# Nanobody variants against the transcriptional regulator PcaR

The target was PcaR, the Pca regulon transcriptional regulator from Alphaproteobacteria, which controls genes for breaking down aromatic compounds. The binder was a nanobody of 126 residues. Every structure here was computed, and the effect of each swap was inferred by comparing how a structure prediction model scored the interfaces; nothing was measured. Residues are numbered sequentially along each chain as shown, not by an antibody scheme.

Target sequence: MSDKDPYSVPGLVRGLTLLQTFTPQRPEQTMAQLAQTLGITRSAVFRTVHTLVQEGFLLPVRDGNHFRLGPAVLRVSYGYLASRELLEVAQKPLEALRDAQDWSGHLGVLDGRHILYLIRLPASDGLSSLVHVGSRLPATMTAMGRVLLSRKTEPQIRRLLEGQPKAATEKALAAWRKDSASPSVIHNGSFETGLCSVAAPIHDMSGEVVAAISATKQTDTVPASVEREVLKTAYAISRAMGWNAPAP

Starting nanobody: QVQLQESGGGLVQAGGSLRLSCAASERTLSDYAVGWFRQGPGKEREFAAAIFWIDGIAYYADSVKGRFTISRDNDKNTVYLQMNSLKPDDTAVYYCAAAFFMESGGRILESEADYWGQGTQVTVSS

Predicted complex (target, then binder):
Amino acid sequence: MSDKDPYSVPGLVRGLTLLQTFTPQRPEQTMAQLAQTLGITRSAVFRTVHTLVQEGFLLPVRDGNHFRLGPAVLRVSYGYLASRELLEVAQKPLEALRDAQDWSGHLGVLDGRHILYLIRLPASDGLSSLVHVGSRLPATMTAMGRVLLSRKTEPQIRRLLEGQPKAATEKALAAWRKDSASPSVIHNGSFETGLCSVAAPIHDMSGEVVAAISATKQTDTVPASVEREVLKTAYAISRAMGWNAPAP
Amino acid sequence: QVQLQESGGGLVQAGGSLRLSCAASERTLSDYAVGWFRQGPGKEREFAAAIFWIDGIAYYADSVKGRFTISRDNDKNTVYLQMNSLKPDDTAVYYCAAAFFMESGGRILESEADYWGQGTQVTVSS
């Protein structure tokens, strides 16, 4: 680790390094042990440990003089593992959907207030060519983002909408109420735009919604058959992710 | 509240170019799509182009695709519309607009725009 990197944030690097010193063979450490392992002063490690405890990454144990990894570590690692399995599981079903329907297929996850695209499968009309893997769009502006938002609680949605215009807030809340009552979110094209999307949620083995898939095409409406096939595809992917619910 | 201020309009000969600017007063546009509408003489206001701020993904009306390019500058909180190969039919008042919520994917409907600029005139002479 070079001290020449002007973009490095030393306190962040220290915190990440500190977390990595915990192993199954060394599940508890004192402040003194952490300072020695990191080669820094006790006062420097104290501030780092204090922050990590407040953020849930460390847990004080025994007399408060020992520390273990906290539950925030598991939450971060689970998100990463779910994303990897998700890509492997979703690829073939989405290809089958795109090929059978000739609608572009996508997989996305929520990243803050945005939808992050992880898979894109363009159909013959090429509409997916404008969205790349790694693209982020506002969740309120995509069918996939709206699916993911619709599974949040009302307090969570209101928190997301804080500071936005009153008219926009009212539109987003109305959409949230409609979307949470439906198994899919449909964007029908207007006769002026002609762009349609349908999105459905992906559940993991815990039952939580962790992703969404979508189909898009330049056309006037989403046919019921396409919505049905998107829902079937989302269910198949969710089953492969370990979701144990009966078929819709 | 977002305030939008357009600039860069004017008179240009057919085949020429102009660059329009739209400066936003709010510092955070990451949750917004920002774009341009235009209204020609005796016509309804129509969508021209939009950009999703966070990722720079852009959408264009068919009438301007290939000729117009929309871009944004995060540091200046500004959206640009580079208009090339201008035609007399491009004569219009150009309005900047911003939307937080969209039902349609990829473009802003006029009814979805939450904020509007005052407009800037572009005149393309033959």
């Amino acid at each position: 680790m070079s001290d020449k990197d002007p973009y490095s944030v030393p306190g962040l690097v220290r915190g990440l390094t500190l977390l990595q010193t915990f192993t199954p063979q060394r599940p508890e450490q004192t402040m003194a042990q952490l300072a020695q392992t990191l080669g820094i002063t006790r006062s420097a490690v104290f501030r780092t440990v204090h922050t990590l405890v407040q953020e849930g990454f460390l847990l004080p144990v025994r007399d408060g003089n020992h520390f273990r990894l906290g539950p925030a570590v598991l939450r971060v690692s689970y998100g990463y593992l779910a994303s990897r399995e998700l890509l492997e599981v979703a690829q073939k079903p989405l290809e089958a959907l795109r090929d059978a329907q000739d609608w572009s297929g996508h997989l996305g996850v929520l990243d803050g207030r945005h939808i992050l695209y992880l898979i894109r499968l363009p159909a013959s009309d090429g509409l997916s060519s404008l969205v790349h893997v790694g693209s982020r769009l506002p969740a309120t502006m995509t069918a996939m983002g709206r699916v993911l938002l619709s599974r949040k609680t009302e307090p969570q949605i209101r928190r997301l909408l804080e500071g936005q215009p009153k008219a926009a807030t009212e539109k987003a809340l109305a959409a949230w109420r409609k979307d949470s009552a439906s198994p899919s979110v449909i964007h029908n094209g207007s006769f002026e735009t002609g762009l349609c999307s349908v999105a459905a949620p992906i559940h993991d083995m815990s039952g939580e919604v962790v992703a969404a898939i979508s189909a898009t095409k330049q056309t006037d409406t989403v046919p019921a058959s396409v919505e049905r096939e998107v829902l079937k595809t989302a269910y198949a992917i969710s089953r492969a992710m370990g979701w144990n619910a009966p078929a819709p | 509240q977002v305030q939008l201020q357009e600039s860069g309009g004017g008179l240009v000969q057919a085949g020429g170019s102009l660059r329009l600017s739209c400066a936003a007063s709010e510092r955070t546009l990451s949750d917004y799509a920002v774009g341009w509408f235009r209204q020609g003489p005796g016509k309804e206001r129509e969508f021209a182009a939009a950009i999703f701020w966070i990722d720079g993904i852009a959408y264009y009306a068919d009438s301007v695709k290939g000729r117009f390019t929309i871009s944004r500058d995060n540091d200046k909180n500004t959206v640009y519309l580079q208009m090339n190969s201008l035609k007399p039919d491009d004569t219009a008042v150009y309005y900047c607009a911003a939307a937080f919520f969209m039902e349609s994917g990829g473009r802003i409907l006029e009814s979805e725009a939450d904020y509007w600029g005052q407009g800037t005139q572009v005149t393309v002479s033959s």

In the starting model, all three CDRs of the nanobody met the target. In CDR1, Asp31 paired with target Arg113 and hydrogen-bonded to target His114, Tyr32 hydrogen-bonded to target Gln164, and Ala33 lay against target Met141. In CDR2, Phe52, Ile54, Ile57 and Tyr59 covered a largely apolar strand-and-loop surface that included target Leu130 and Leu137, while Asp55 hydrogen-bonded to target Ser135. The long CDR3 supplied the rest. Phe100 and Phe101 sat among target Thr140, Ala168, Ala172 and Ala175, Asp114 formed a salt bridge with target Lys171, and Tyr115 rested on target Pro165. This design was the first reference.

1. The first variant carried three CDR3 swaps, M102L, S104N and L109R. Put simply, the trio was predicted to make this binder stick to the target more tightly, and it became the reference. Leu102 kept the contact with target Met141 that Met102 had made. Position 104, which had only grazed target His187 as serine, now formed a hydrogen bond to it through its backbone. Arg109 brushed target Ser190, where Leu109 had made no steady contact. Nearby, Glu103 gained a backbone hydrogen bond to target Arg146, while Asp114 exchanged its salt bridge with target Lys171 for packing against target Pro165. The new polar contacts may have outweighed the lost salt bridge, but the three swaps were not separated.

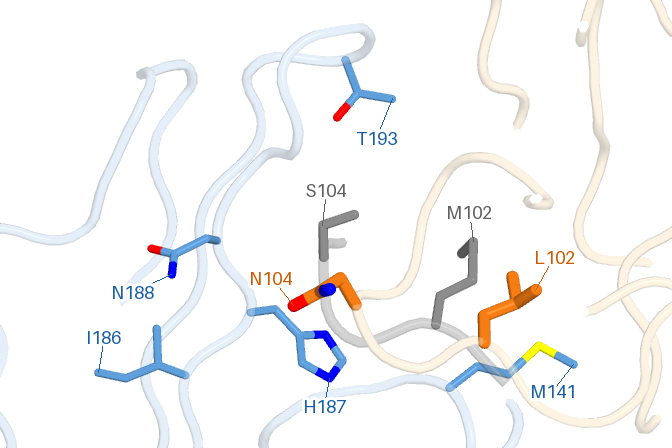
Close-up of M102L and S104N, with the old side chains in gray, the new ones in orange and target residues Met141, Ile186, His187, Asn188 and Thr193 in blue. Dashes in these pictures mark polar contacts in a single prediction; the text follows the consensus of the predictions, so the two can differ.

2. The next variant combined L102R with N104S, which returned position 104 to its starting serine. Binder with L102R and N104S: a much weaker predicted hit than the reference, which stayed in place. In the reference, Leu102 packed against target Met141 and Asn104 held target His187 through its backbone. The model placed neither new residue with confidence, so no replacement contacts can be described. A plausible reason is that arginine brought a positive charge to a spot where an apolar side chain had met an apolar methionine.

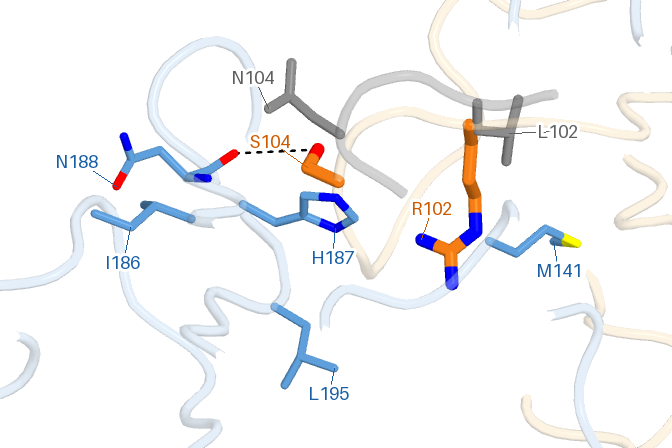
Close-up of L102R and N104S, with target residues Met141, Ile186, His187, Asn188 and Leu195 drawn.

3. This variant paired I54Y in CDR2 with D114F in CDR3. The two swaps yielded a binder that, compared to the reference, was predicted to grip the target far less firmly, and neither was kept. Ile54 had packed on target Leu137 and Pro138, and Asp114 on target Pro165. The predicted pose was too uncertain to show what Tyr54 or Phe114 did instead. Tyrosine is larger and more polar than isoleucine, which may have suited the apolar patch poorly, though D114F could equally have been responsible.

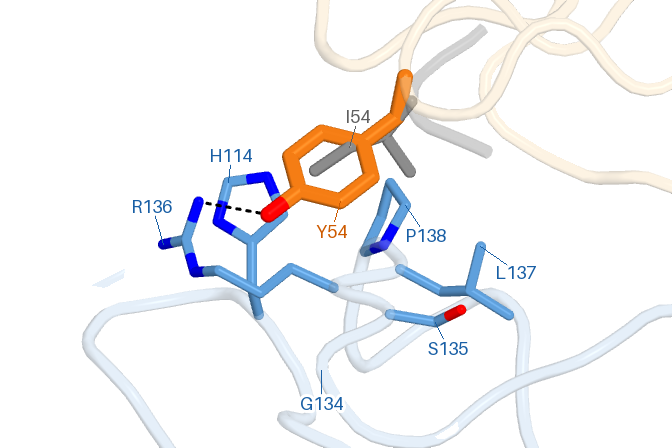
Close-up of I54Y, with target residues His114, Gly134, Ser135, Arg136, Leu137 and Pro138 drawn.

4. Three swaps came together here: Y32W in CDR1, and R109L and Y115N in CDR3. Put simply, this set was predicted to make the binder stick to the target much less tightly, and the reference was unchanged. Tyr32 had hydrogen-bonded to target Gln164, Arg109 had only grazed target Ser190, and Tyr115 had packed on target Pro165. None of the replacements was positioned reliably. Leu109 was the starting residue, so it had been compatible with the earlier interface. Y115N may have mattered more, since it replaced an aromatic ring beside a proline with a small polar group, but the variant does not isolate it.

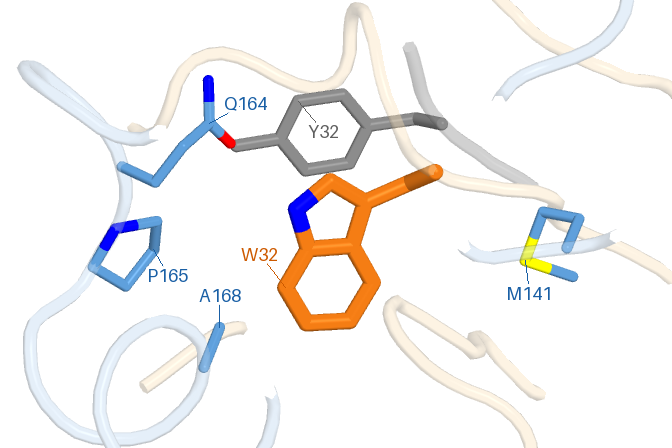
Close-up of Y32W, with target residues Met141, Gln164, Pro165 and Ala168 drawn.

5. This variant changed three CDR3 positions with F100I, F101Y and D114N. Binder with these swaps: a far weaker predicted hit than the reference, which was retained. Phe100 had packed on target Thr140, Leu161, Gln164 and Ala168, with a backbone hydrogen bond to Thr140. Phe101 had lain along the target helix that carries Ala168, Lys171, Ala172 and Ala175, and Asp114 had met target Pro165. No trustworthy arrangement emerged for the new residues. One possible reason is that F100I removed an aromatic ring while F101Y put a polar hydroxyl on a side chain surrounded largely by alanines.

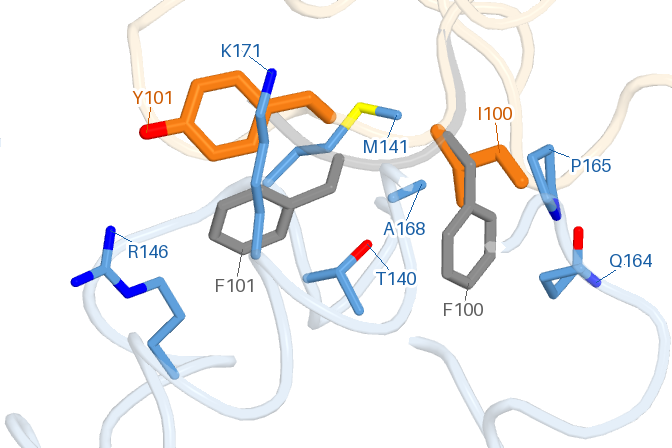
Close-up of F101Y and F100I, with the variant laid onto the earlier design's pose and target residues Thr140, Met141, Arg146, Gln164, Pro165, Ala168 and Lys171 drawn.

6. Two CDR3 swaps, F101L and R107G, made up this variant. It yielded a binder that, compared to the reference, was predicted to grip the target less firmly, and it was set aside. Here the new contacts were visible. Leu101 still packed on target Thr140, Ala172 and Ala175, but no longer on Ala168 or Lys171. Arg107 had formed a salt bridge with target Glu192 and packed on Thr193, whereas Gly107 merely grazed target Phe191. New backbone hydrogen bonds from positions 102 and 105 did not rescue the ranking. The smaller side chain at 101 and the lost charge pairing at 107 offer a reasonable joint explanation.

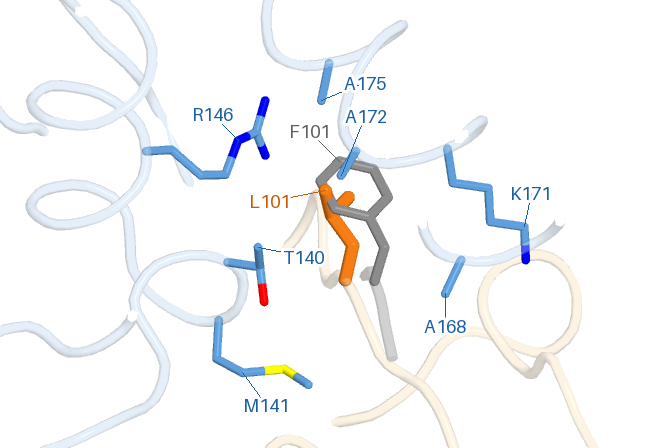
Close-up of F101L, with target residues Thr140, Met141, Arg146, Ala168, Lys171, Ala172 and Ala175 drawn.

7. This variant joined F100Y to E103L, both in CDR3. Put simply, the pair was predicted to make the binder stick to the target much less tightly, so the reference stood. Phe100 had filled a mostly apolar site formed by target Thr140, Leu161, Gln164 and Ala168. Glu103 had reached target Arg146 through its backbone. The model offered no dependable view of either replacement. The hydroxyl added by F100Y may have been unwelcome near target Leu161 and Ala168, but the contribution of E103L is unknown.

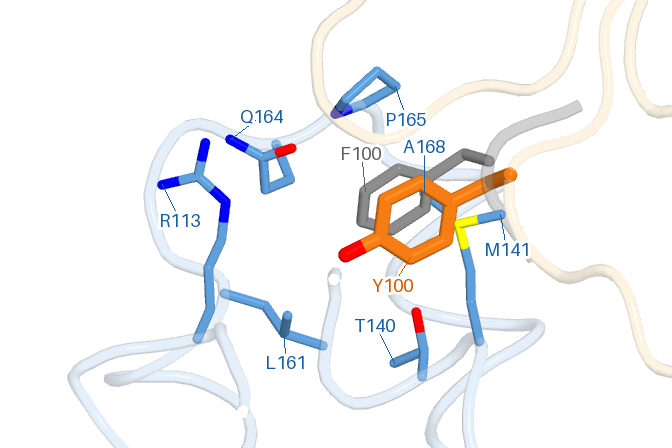
Close-up of F100Y, with target residues Arg113, Thr140, Met141, Leu161, Gln164, Pro165 and Ala168 drawn.

8. F101L returned in this variant, now alongside D114G. Binder with F101L and D114G: a far weaker predicted hit than the reference, and neither swap was carried forward. Phe101 had packed broadly along the target helix, and Asp114 had rested on target Pro165. The predicted placement was unreliable, leaving no new contacts to compare. Leucine covers less surface than phenylalanine, and glycine has no side chain with which to meet Pro165. The drop was larger than when F101L accompanied R107G, but the different partners prevent any clean assignment to D114G.

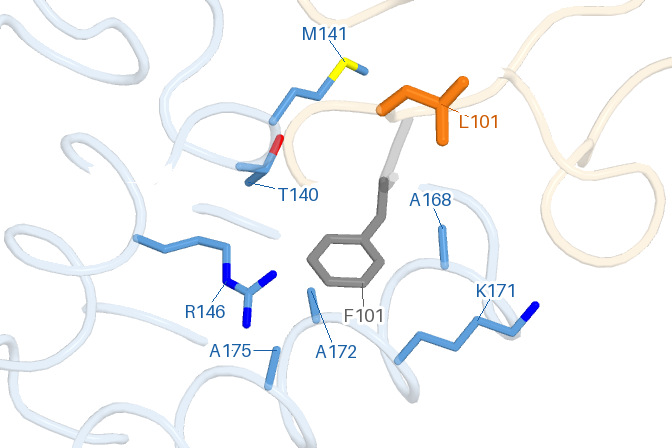
Close-up of F101L, with the variant laid onto the earlier design's pose and target residues Thr140, Met141, Arg146, Ala168, Lys171, Ala172 and Ala175 drawn.

9. The swaps here were D55G in CDR2, with N104S and D114N in CDR3. Together they yielded a binder that, compared to the reference, was predicted to grip the target far less firmly, and all three were dropped. Asp55 had hydrogen-bonded to target Ser135 and to the backbone of target Arg136. Asn104 had held target His187 through its backbone, and Asp114 had packed on target Pro165. The resulting pose was not reliable enough to interpret. D55G removed the side chain that made two hydrogen bonds, which may have contributed, although the other swaps confound the result.

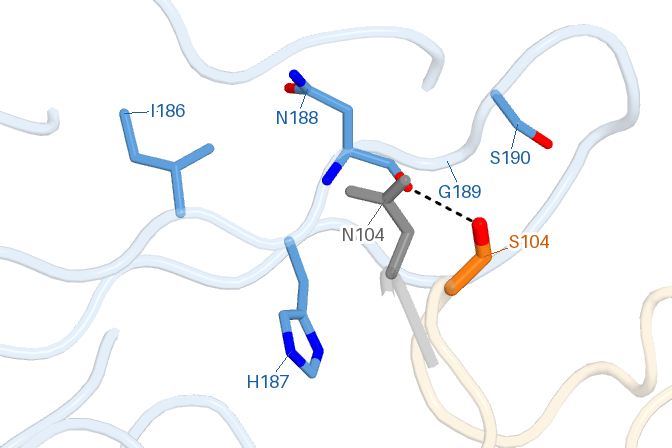
Close-up of N104S, with target residues Ile186, His187, Asn188, Gly189 and Ser190 drawn.

10. This variant brought G105E and E112D into CDR3. Put simply, the two swaps were predicted to make this binder stick to the target more tightly, and they were carried into a new reference. Gly105 had only skimmed target Met141 and His187. Glu105 packed on target Thr142, Leu195 and Ser197, and its side chain hydrogen-bonded to Ser197 and to the backbone of Ala143. Its own backbone also bonded to His187, replacing the similar bond from Asn104. Asp112 touched target Lys171 as lightly as Glu112 had. The likely reason is that a polar side chain at 105 found hydrogen-bonding partners that glycine could not reach.

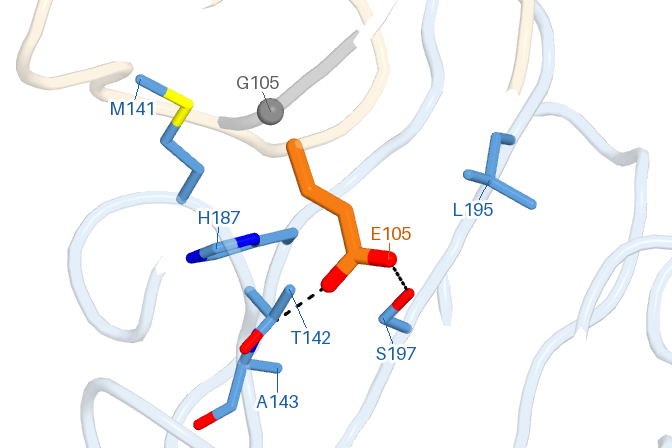
Close-up of G105E, with target residues Met141, Thr142, Ala143, His187, Leu195 and Ser197 drawn.

11. Three swaps were spread across the loops: S30G in CDR1, G56S in CDR2 and D112E in CDR3. Binder with this set: a weaker predicted hit than the reference, which was kept. Gly30 lost the slight touch on target His114 but retained one on Pro138, and Ser56 just reached target Leu130. Glu112 gained a backbone hydrogen bond to target Lys171, with which Asp114 also formed a salt bridge. Against this, Asn104 lost its packing on target His187 and its side-chain hydrogen bond to the backbone of Asn188, and Asp114 left Pro165. The losses around Asn104 may have outweighed the gains at Lys171.

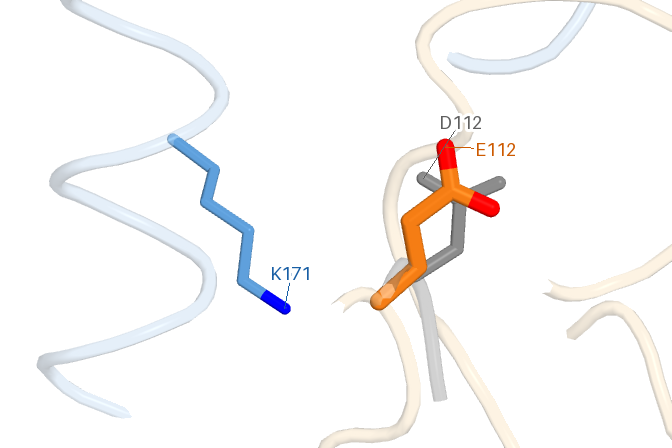
Close-up of D112E, with target residue Lys171 drawn.

12. This variant combined Y32Q in CDR1 with L102R in CDR3. It yielded a binder that, compared to the reference, was predicted to grip the target far less firmly, and it was not adopted. Tyr32 had hydrogen-bonded to target Gln164, and Leu102 had packed on target Met141. Neither new side chain could be located with confidence. As in the earlier variant with L102R, a charged group replaced an apolar one facing Met141, which is a consistent explanation but not an isolated one.

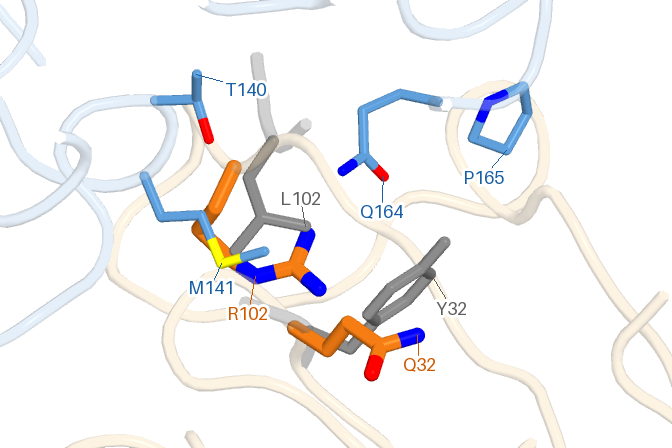
Close-up of L102R and Y32Q, with the variant laid onto the earlier design's pose and target residues Thr140, Met141, Gln164 and Pro165 drawn.

13. Two CDR3 glutamates were replaced here, through E103P and E105S. Put simply, the pair was predicted to make this binder stick to the target much less tightly, and the reference remained. Glu103 had made a backbone hydrogen bond to target Arg146. Glu105 had engaged target Thr142, Ala143, His187, Leu195 and Ser197. The model did not settle on a credible interface for the variant. Serine is shorter than glutamate and uncharged, so it probably could not maintain the same set of contacts, though E103P may also have done harm.

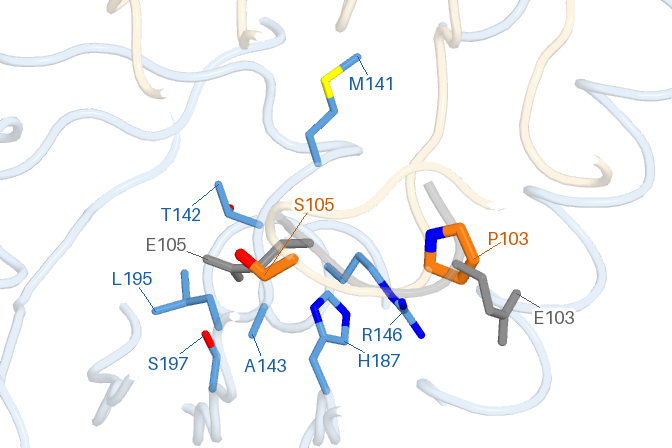
Close-up of E105S and E103P, with target residues Met141, Thr142, Ala143, Arg146, His187, Leu195 and Ser197 drawn.

14. N104S and E105G restored the starting residues at two neighboring CDR3 positions. Binder with both swaps: a far weaker predicted hit than the reference, which was unchanged. Asn104 had packed on target His187 and hydrogen-bonded to the backbone of Asn188, next to the network made by Glu105. The new pose was too doubtful to read. Glycine at 105 removed every side-chain contact there, a likely contributor, while the share due to N104S remained unresolved.

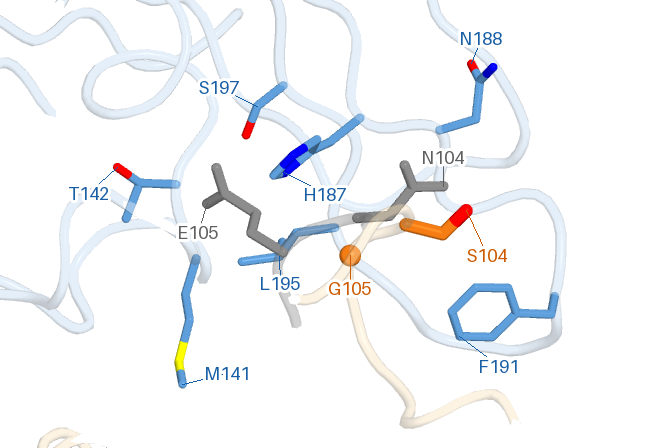
Close-up of E105G and N104S, with target residues Met141, Thr142, His187, Asn188, Phe191, Leu195 and Ser197 drawn.

15. This variant changed two adjacent CDR1 positions with Y32P and A33L. The swaps yielded a binder that, compared to the reference, was predicted to grip the target far more firmly, and both entered the new reference. Tyr32 gave up its hydrogen bond to target Gln164, and Pro32 only lightly met target Met141. Leu33 stayed packed on Met141, as Ala33 had been. Elsewhere, Ser30 gained a hydrogen bond to target Arg113, Phe52 reached Pro138 and Phe100 reached Pro165. In return, Phe100 no longer packed on Thr140 or Leu161, and Asp55 lost its bond to the Arg136 backbone. The larger apolar side chain at 33 probably suited Met141, but the contacts do not fully account for so large a gain.

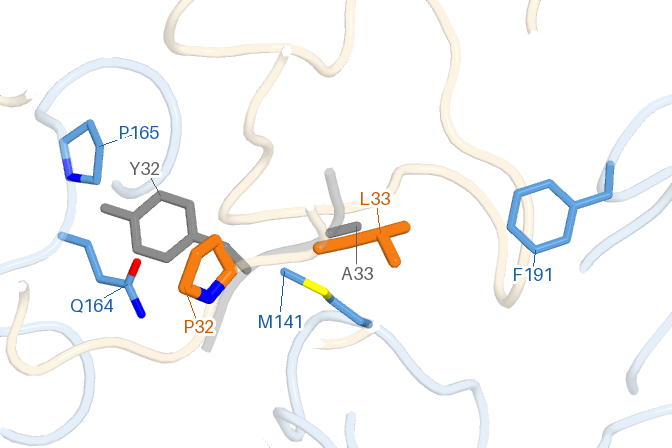
Close-up of Y32P and A33L, with target residues Met141, Gln164, Pro165 and Phe191 drawn.

16. This variant paired D55G in CDR2 with F101P in CDR3. Put simply, the two swaps were predicted to make this binder stick to the target much less tightly, and the reference was retained. Asp55 had hydrogen-bonded to and packed on target Ser135. Phe101 had covered target Thr140, Arg146, Ala168, Lys171, Ala172 and Ala175. No firm placement was obtained for Gly55 or Pro101. The variant removed both a hydrogen-bonding side chain and a large aromatic one, and either loss could explain the result.

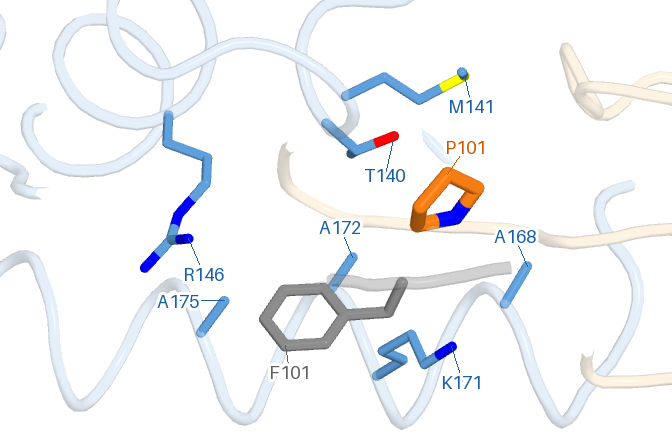
Close-up of F101P, with target residues Thr140, Met141, Arg146, Ala168, Lys171, Ala172 and Ala175 drawn.

The best design overall was the one carrying Y32P, A33L, M102L, S104N, G105E, L109R and E112D. It was predicted to bind far better than the starting nanobody, with moderate confidence in its modelled interface.

Final nanobody: QVQLQESGGGLVQAGGSLRLSCAASERTLSDPLVGWFRQGPGKEREFAAAIFWIDGIAYYADSVKGRFTISRDNDKNTVYLQMNSLKPDDTAVYYCAAAFFLENEGRIRESDADYWGQGTQVTVSS

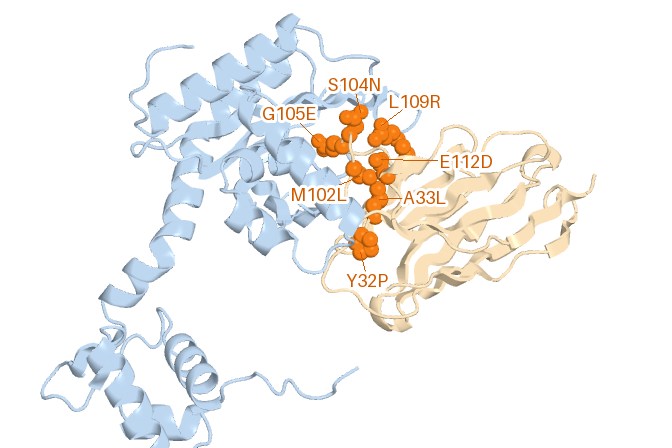
The whole final complex, with the target in pale blue, the binder in pale orange and the side chains that differ from the start shown as orange spheres.

Taken together, the predictions favored a binder that offers this target apolar side chains at its center and well-placed polar ones around them. Around target Met141, they favored leucine at 33 and 102, and both variants with arginine at 102 fell far behind. Phenylalanine at 101 suited the alanine-rich helix: leucine, tyrosine and proline there all appeared in lower-ranked variants. Phenylalanine at 100 also seemed worth keeping, as did Ile54 against the strand surface and Tyr115 against Pro165, although their replacements were never tested alone.

Among the polar positions, the predictions favored aspartate at 55 for Ser135, asparagine at 104 for the His187 and Asn188 region, and glutamate at 105 for Thr142, Ala143, His187 and Ser197. Arginine at 107 could engage the target near Glu192 or, in the final model, Gly189 and Ser190. Asp114 was best left alone, since phenylalanine, asparagine and glycine there all occurred in much weaker variants, always with other swaps. Proline at 32 was accepted alongside Leu33, so the original tyrosine hydrogen bond was not essential. One feature remained untested: binder Glu46 lies close to target Glu192, a pairing of like charges that may be unfavorable. The main things to avoid were charge facing Met141, loss of bulk at 101 and loss of the side chains at 55 and 105.